Interviewer: The target is a peptidase M28 domain-containing protein from a marine sediment metagenome: MTTKYILEGKTPKPVDNILEWGRWFETADRKVAYTKMWLDVNVSTVFLGLDHSFGRGTPILFETMIFGGKQDDYQERYHTWEEAEVGHKQACILSEGNFFEFLYTLLKVAFGPRAKKGD

The starting nanobody, numbered sequentially along its chain, is: QVQLQESGGGLVQPGGSLRLSCTASESNKRIYAEGWYRQISGKERELVARILPDGGGADYSDSVKGRFTITRDNTKNTVYLQMNSLKRGDTAVYYCNAFIATPDGTRGIWGQGTQVTVSS

The predicted pose of the binder on its target:
Amino acid sequence: MTTKYILEGKTPKPVDNILEWGRWFETADRKVAYTKMWLDVNVSTVFLGLDHSFGRGTPILFETMIFGGKQDDYQERYHTWEEAEVGHKQACILSEGNFFEFLYTLLKVAFGPRAKKGD
Amino acid sequence: QVQLQESGGGLVQPGGSLRLSCTASESNKRIYAEGWYRQISGKERELVARILPDGGGADYSDSVKGRFTITRDNTKNTVYLQMNSLKRGDTAVYYCNAFIATPDGTRGIWGQGTQVTVSS
């Protein structure tokens, strides 16, 4: 079977033996990157250990998710560690919009025109 | 937090059948692989079957191929293990496992296990 992978350094390696994969998977550090953003937004990029192309083409083995904010359902997948690193940075940039929207709202309240208060 | 709840274990005669269920406590698009493991008394925990979501592939250990079938109902967040032609050697505690991404990077979760006993 070719759907199971482990990491050797940053390089995915296929594994046919289910027991070998399982032991590795239980203990391995599969994190590519993790970034805590503003306003309780988190970006997490990991090695999946399983090929999400299901053997149909170049293996899809890495994934970025965003937790919180406007992009809470964000999910992007990649073939390589290097692509995952780039994707992680892109997800962080995308999630910065949550902070800029918050800041804009704050500035609008503080400095923007307000309806003249019933005067 | 996602929790896994197993059910369906019990006592069955050789040649019989059981179906195990594993339900995630919430719909969780952060689950991207689920599986069943078992621990036969006195042995290491071993993978039995694994399934990818959305109709993806399934893998089976050699000892259960042709007898066990793993399926997933995405609408119920439930994974099933249909166990047919059970043998005394299938007696074990069966554990549901899922890999899940969380805000703190937590990776794997396990159910508490359900006992399957094959005996006459």

Where do they meet?

Designer: The nanobody's CDR loops cover target strands carrying S44, E63, M65 and F67, plus neighboring loops. Its framework rests against a target helix around I18 to E26. The structures and binding effects, however believable, are computed rather than measured.

Interviewer: Each round edits the best binder so far, the template. What does D104E do in CDR3?

Designer: D104 only grazes target Y34. Predicted affinity is essentially unchanged, so the template stays. Glutamate brushes target K31, Y34 and S44, apparently gaining no firm hold from its extra length.

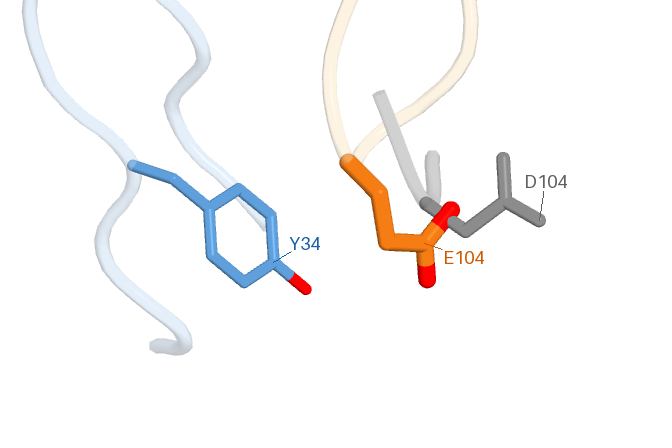
D104E beside target Y34, with the old side chain gray, the new one orange and the target blue. Only one of the repeated predictions is pictured each time, with dashes for its possible hydrogen bonds; the text follows the consensus of the predictions, so the two can differ.

Interviewer: And G56K in CDR2 with T102P in CDR3?

Designer: G56 lightly contacts target F54, and T102 target F67. The pair is expected to hurt and is dropped. Neither new residue can be placed reliably, leaving the cause open.

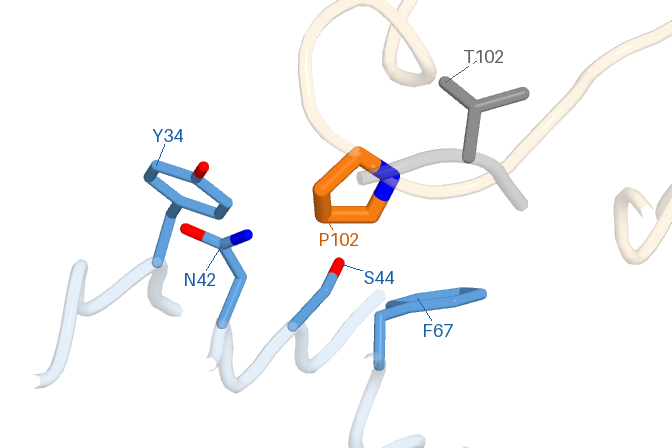
T102P near target Y34, N42, S44 and F67.

Interviewer: What about R107Y in CDR3?

Designer: R107 skims target R30. Computed binding holds level, and arginine stays. The modelled structure is too uncertain to say what tyrosine touches.

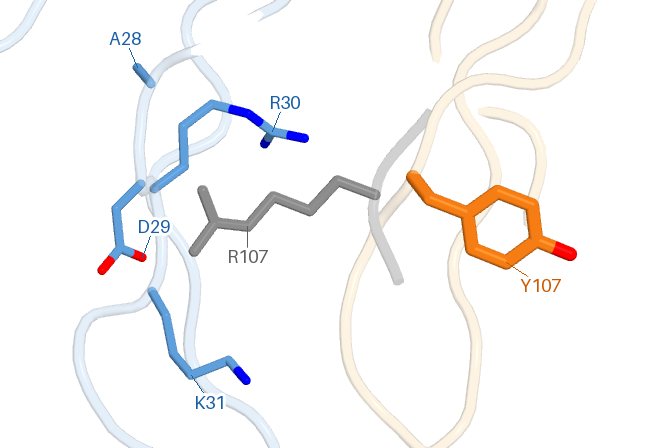
R107Y near target D29, R30 and K31.

Interviewer: And P103R, in the same loop?

Designer: P103 rests against target F67. Predicted affinity increases, making this the template. Arginine keeps that contact, forms a salt bridge with target D40, and hydrogen-bonds through its backbone to target Y34 and N42. Binder Y32 also gains a hydrogen bond to target E63. Longer reach and a backbone freed from proline's ring probably contribute.

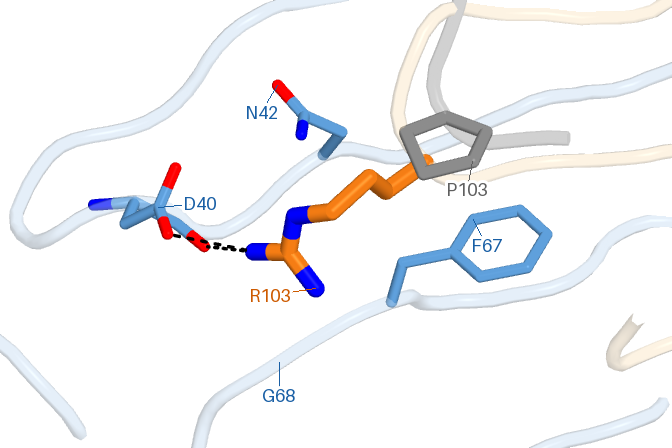
P103R with target D40, N42 and F67.

Interviewer: How does D59Y fare in CDR2?

Designer: D59 pairs with target K4 and touches target I18. The variant is predicted to bind worse and is discarded. No dependable structure emerges, though losing the charge pair is a plausible cause.

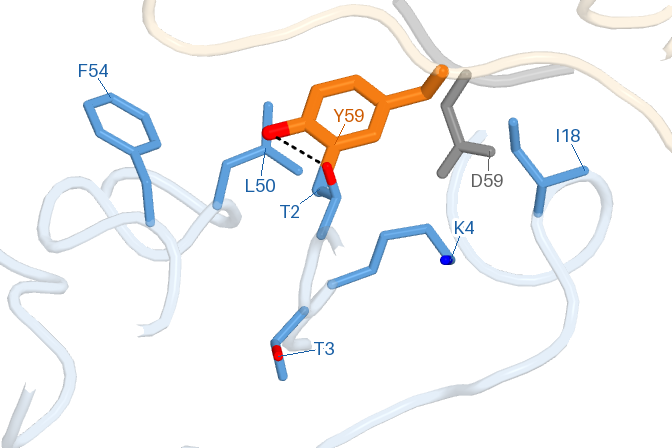
D59Y near target K4, I18 and F54.

Interviewer: What of T106S in CDR3?

Designer: T106 lies against target V46. Computed binding goes up, and serine is carried forward. It only brushes target S44 and V46, so the contacts don't explain the gain.

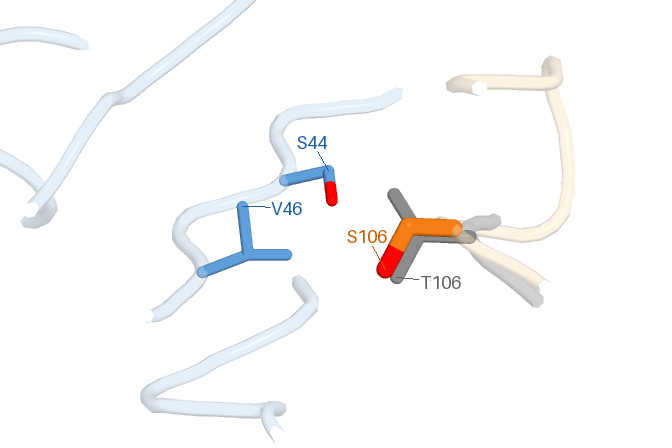
T106S beside target S44 and V46.

Interviewer: And next door, G105S?

Designer: G105 sits lightly against target Y34 and S44. Predicted affinity decreases sharply, so glycine stays. Serine grazes target K31 and Y34, while binder R30 loses a salt bridge to target E63. The loop may need glycine's small size or backbone freedom.

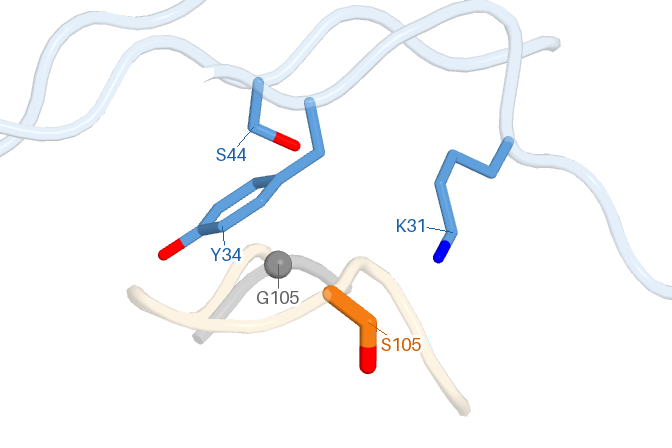
G105S with target K31, Y34 and S44.

Interviewer: What happens with Y32F in CDR1?

Designer: Y32 nestles against target V46, L48 and E63. This version is predicted to bind far more weakly and is dropped. Phenylalanine contacts target F25 and L48, and the binder shifts position. Only a hydroxyl is removed, suggesting that this polar tip helps seat the ring near target E63.

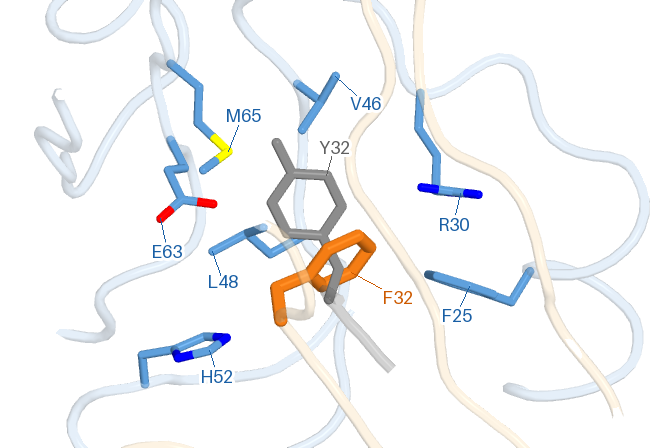
Y32F among target F25, V46, L48 and E63.

Interviewer: And R30T, also in CDR1?

Designer: Binder R30 forms a salt bridge with target E63 and leans on target M65, close to the like-charged target R77. Computed binding goes down steeply, so arginine remains. Threonine keeps only the methionine contact and is probably too short to reach further.

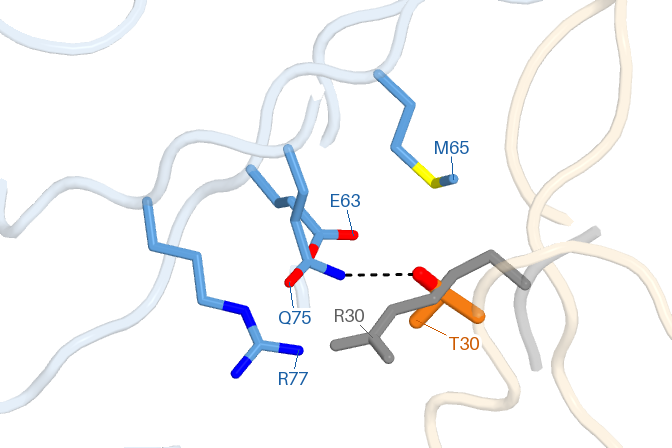
R30T with target E63, M65 and R77.

Interviewer: How about D54Q in CDR2?

Designer: D54 makes a salt bridge with target R77. The edit is expected to hurt badly and is rejected. Glutamine finds no lasting partner, and binder R30 loses its bridge to target E63. The acid may help offset the two nearby arginines' positive charges.

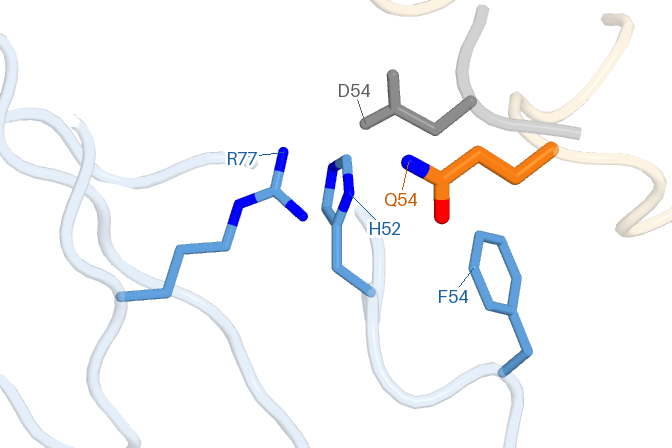
D54Q near target H52, F54 and R77.

Interviewer: What does A101H do in CDR3?

Designer: A101 touches target F67. The design is predicted to bind more tightly and becomes the template. Histidine hydrogen-bonds to target S44 and E63 and fits against target V46, T64, M65 and F67. Binder R30 meanwhile switches from target E63 to D72. The ring seems to fill space that alanine leaves empty while satisfying the polar groups around it.

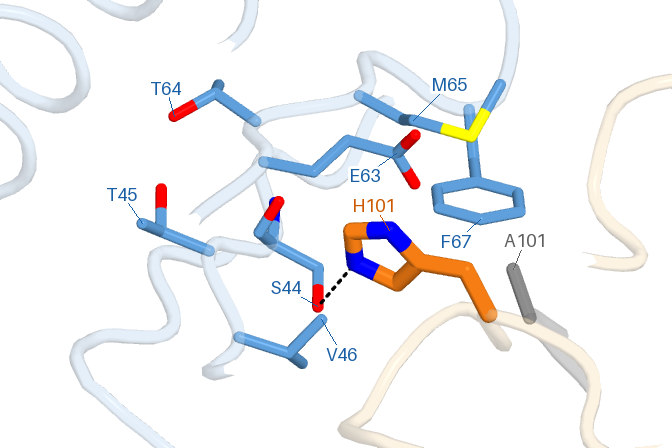
A101H among target S44, V46, E63, M65 and F67.

Interviewer: And L52Y in CDR2 with T102E in CDR3?

Designer: L52 contacts target L50, H52 and F54, while T102's backbone hydrogen-bonds to target S44. Predicted affinity decreases, and neither is kept. Tyrosine retains only target F54, and glutamate loses the backbone bond. Either loss could be responsible.

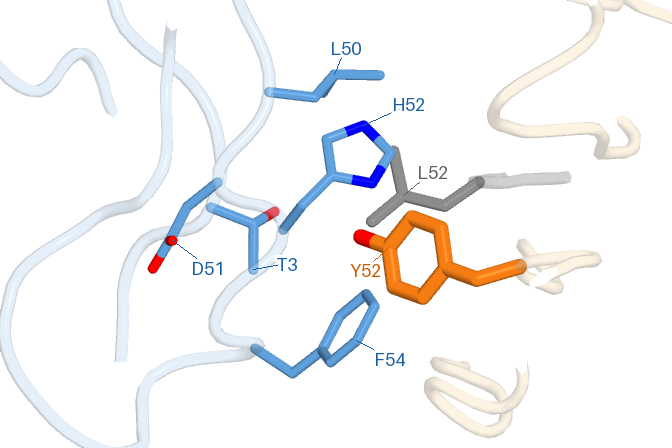
L52Y beside target L50, H52 and F54.

Interviewer: What about revisiting CDR3 with R103Y?

Designer: R103 pairs with target D40 and lies on target F67. Computed binding is about the same, so arginine stays. Tyrosine settles against target Y34, N42 and F67, suggesting that broader packing can substitute for the charge pair.

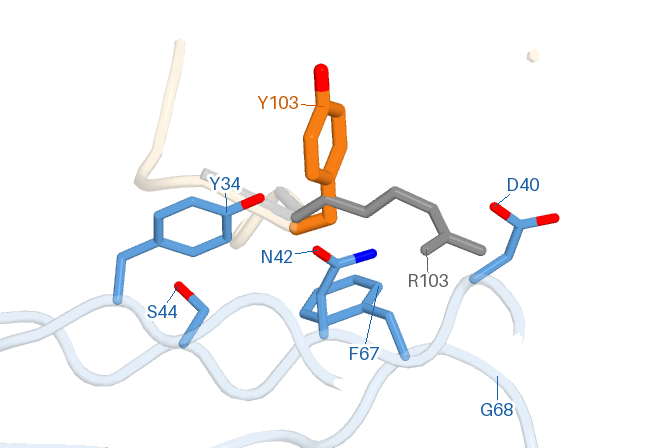
R103Y with target Y34, D40, N42 and F67.

Interviewer: And R50Q with L52I, both in CDR2?

Designer: R50 rests on target W21 and L50, and L52 on target L50, H52 and F54. The combination is predicted to bind better, and both join the template. Glutamine hydrogen-bonds to target K4, while isoleucine keeps leucine's partners and adds target T2. A neutral amide may suit that lysine better than another positive charge, but neither edit can be credited alone.

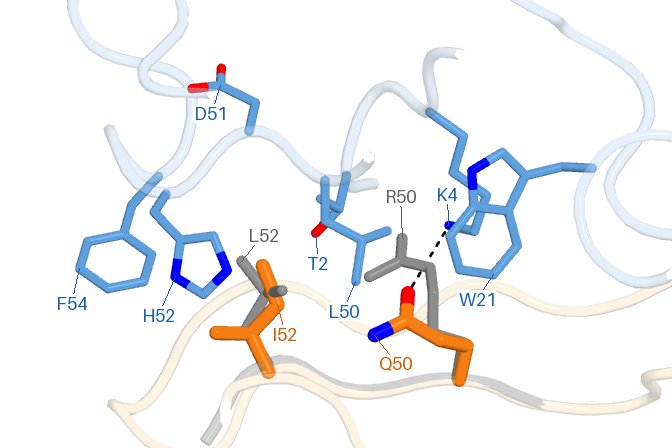
R50Q and L52I among target T2, K4, W21, L50 and F54.

Interviewer: What follows from D59G?

Designer: D59 still holds target K4 by a salt bridge and touches target I18. Computed binding goes down, so aspartate stays. Glycine scarcely reaches target M1 and F54, and the binder shifts. Taken with D59Y, this suggests that the acid anchors CDR2.

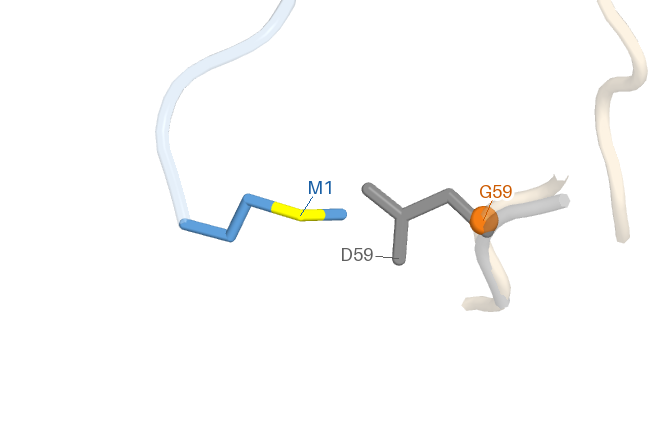
D59G near target M1, with the old binder overlaid on the new pose.

Interviewer: How about Y32K in CDR1 with H101R in CDR3?

Designer: Y32 now contacts target F25, L48 and H52, while H101 fills the space around target S44 and E63. Together the edits are expected to hurt, and the template stands. Both new residues form salt bridges with target E63, but lysine approaches the positive target R77, and arginine packs less widely than histidine. Charge pairs apparently don't make up for the rings' fit, though each edit's share is unknown.

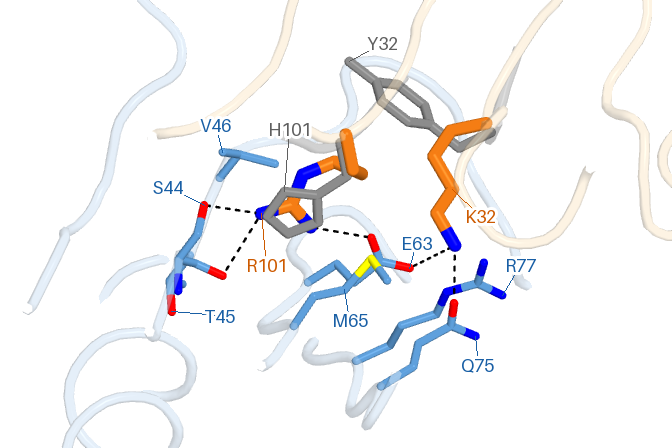
Y32K and H101R with target S44, E63, Q75 and R77.

Interviewer: And R30Y in CDR1 with G108N in CDR3?

Designer: Binder R30 lies across target M65 and F67 and pairs with target D72; G108 has no stable partner. Predicted affinity hardly moves, so neither is adopted. Tyrosine preserves the packing and hydrogen-bonds to target D73, while asparagine bonds to target E26 and R30. Losses elsewhere, including binder D54's salt bridge, may offset these gains.

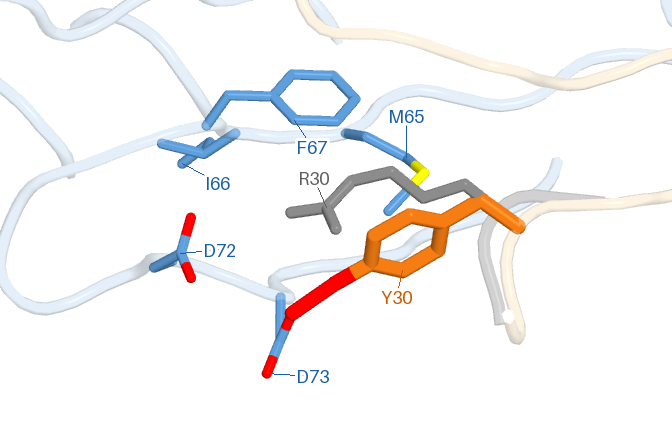
R30Y near target M65, F67, D72 and D73.

Interviewer: What does G55T do in CDR2?

Designer: G55 just reaches target F54. Computed binding stays level, and glycine remains. Threonine sits more fully against that ring, but binder Q50 loses its hydrogen bond to target K4, perhaps an even trade.

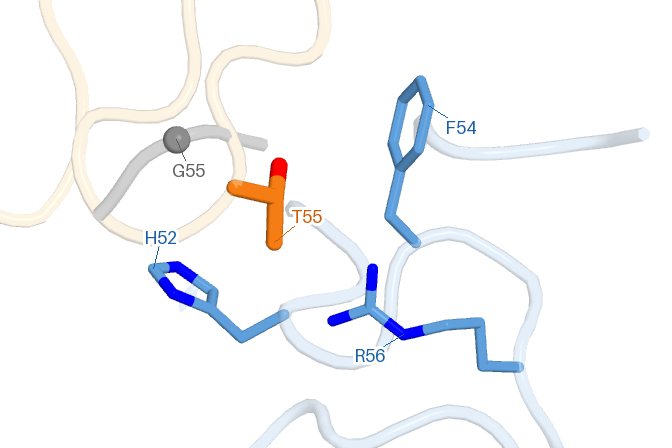
G55T beside target H52, F54 and R56.

Interviewer: And R30Y with D104G in CDR3?

Designer: Binder R30 again contacts target M65, F67 and D72, while D104 touches target Y34 and bonds through its backbone to target K31. The design is predicted to bind about equally well, leaving the template unchanged. Tyrosine meets target M65 and D73, and glycine makes no lasting contact. Unless the effects cancel, position 30 accepts another large residue and D104's side chain matters little.

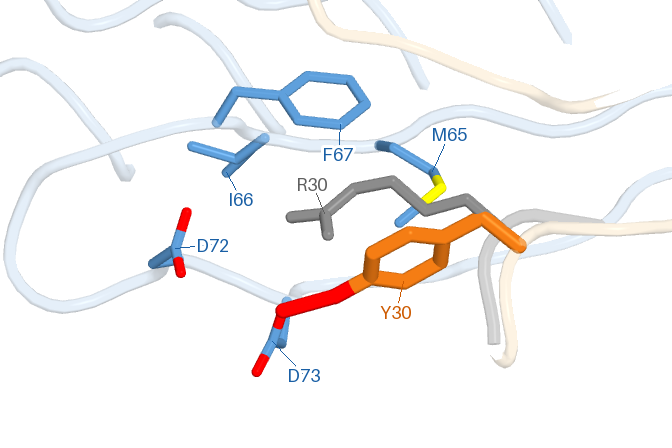
R30Y with target M65, F67, D72 and D73.

Interviewer: Which design comes out best overall?

Designer: The one carrying R50Q, L52I, A101H, P103R and T106S, predicted to bind far better than the start, with a confidently modelled interface: QVQLQESGGGLVQPGGSLRLSCTASESNKRIYAEGWYRQISGKERELVAQIIPDGGGADYSDSVKGRFTITRDNTKNTVYLQMNSLKRGDTAVYYCNAFIHTRDGSRGIWGQGTQVTVSS

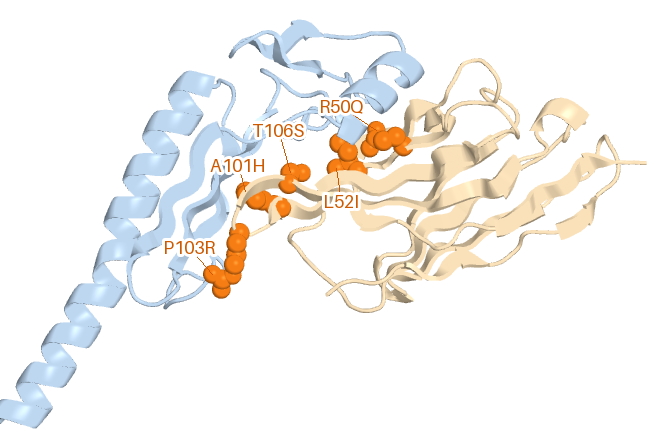
The final complex, with the target pale blue, the binder pale orange and the changed side chains as orange spheres.

Interviewer: So what does this target want from a binder?

Designer: In CDR3, the predictions favor histidine at 101, bonding to target S44 and E63, and a large residue at 103, arginine or tyrosine, over target F67. They also favor glycine at 105 and serine at 106. In CDR1, they prefer tyrosine with its hydroxyl at 32 and a long side chain at 30. In CDR2, they favor acids at 54 and 59, facing target R77 and K4, and glutamine at 50 together with isoleucine at 52. Framework L47 and W110 contact the target helix, but their preferences are untested.

The predictions argue against removing those acids, shortening residue 30 to threonine, enlarging residue 105, or replacing both rings at 32 and 101 with positive charges.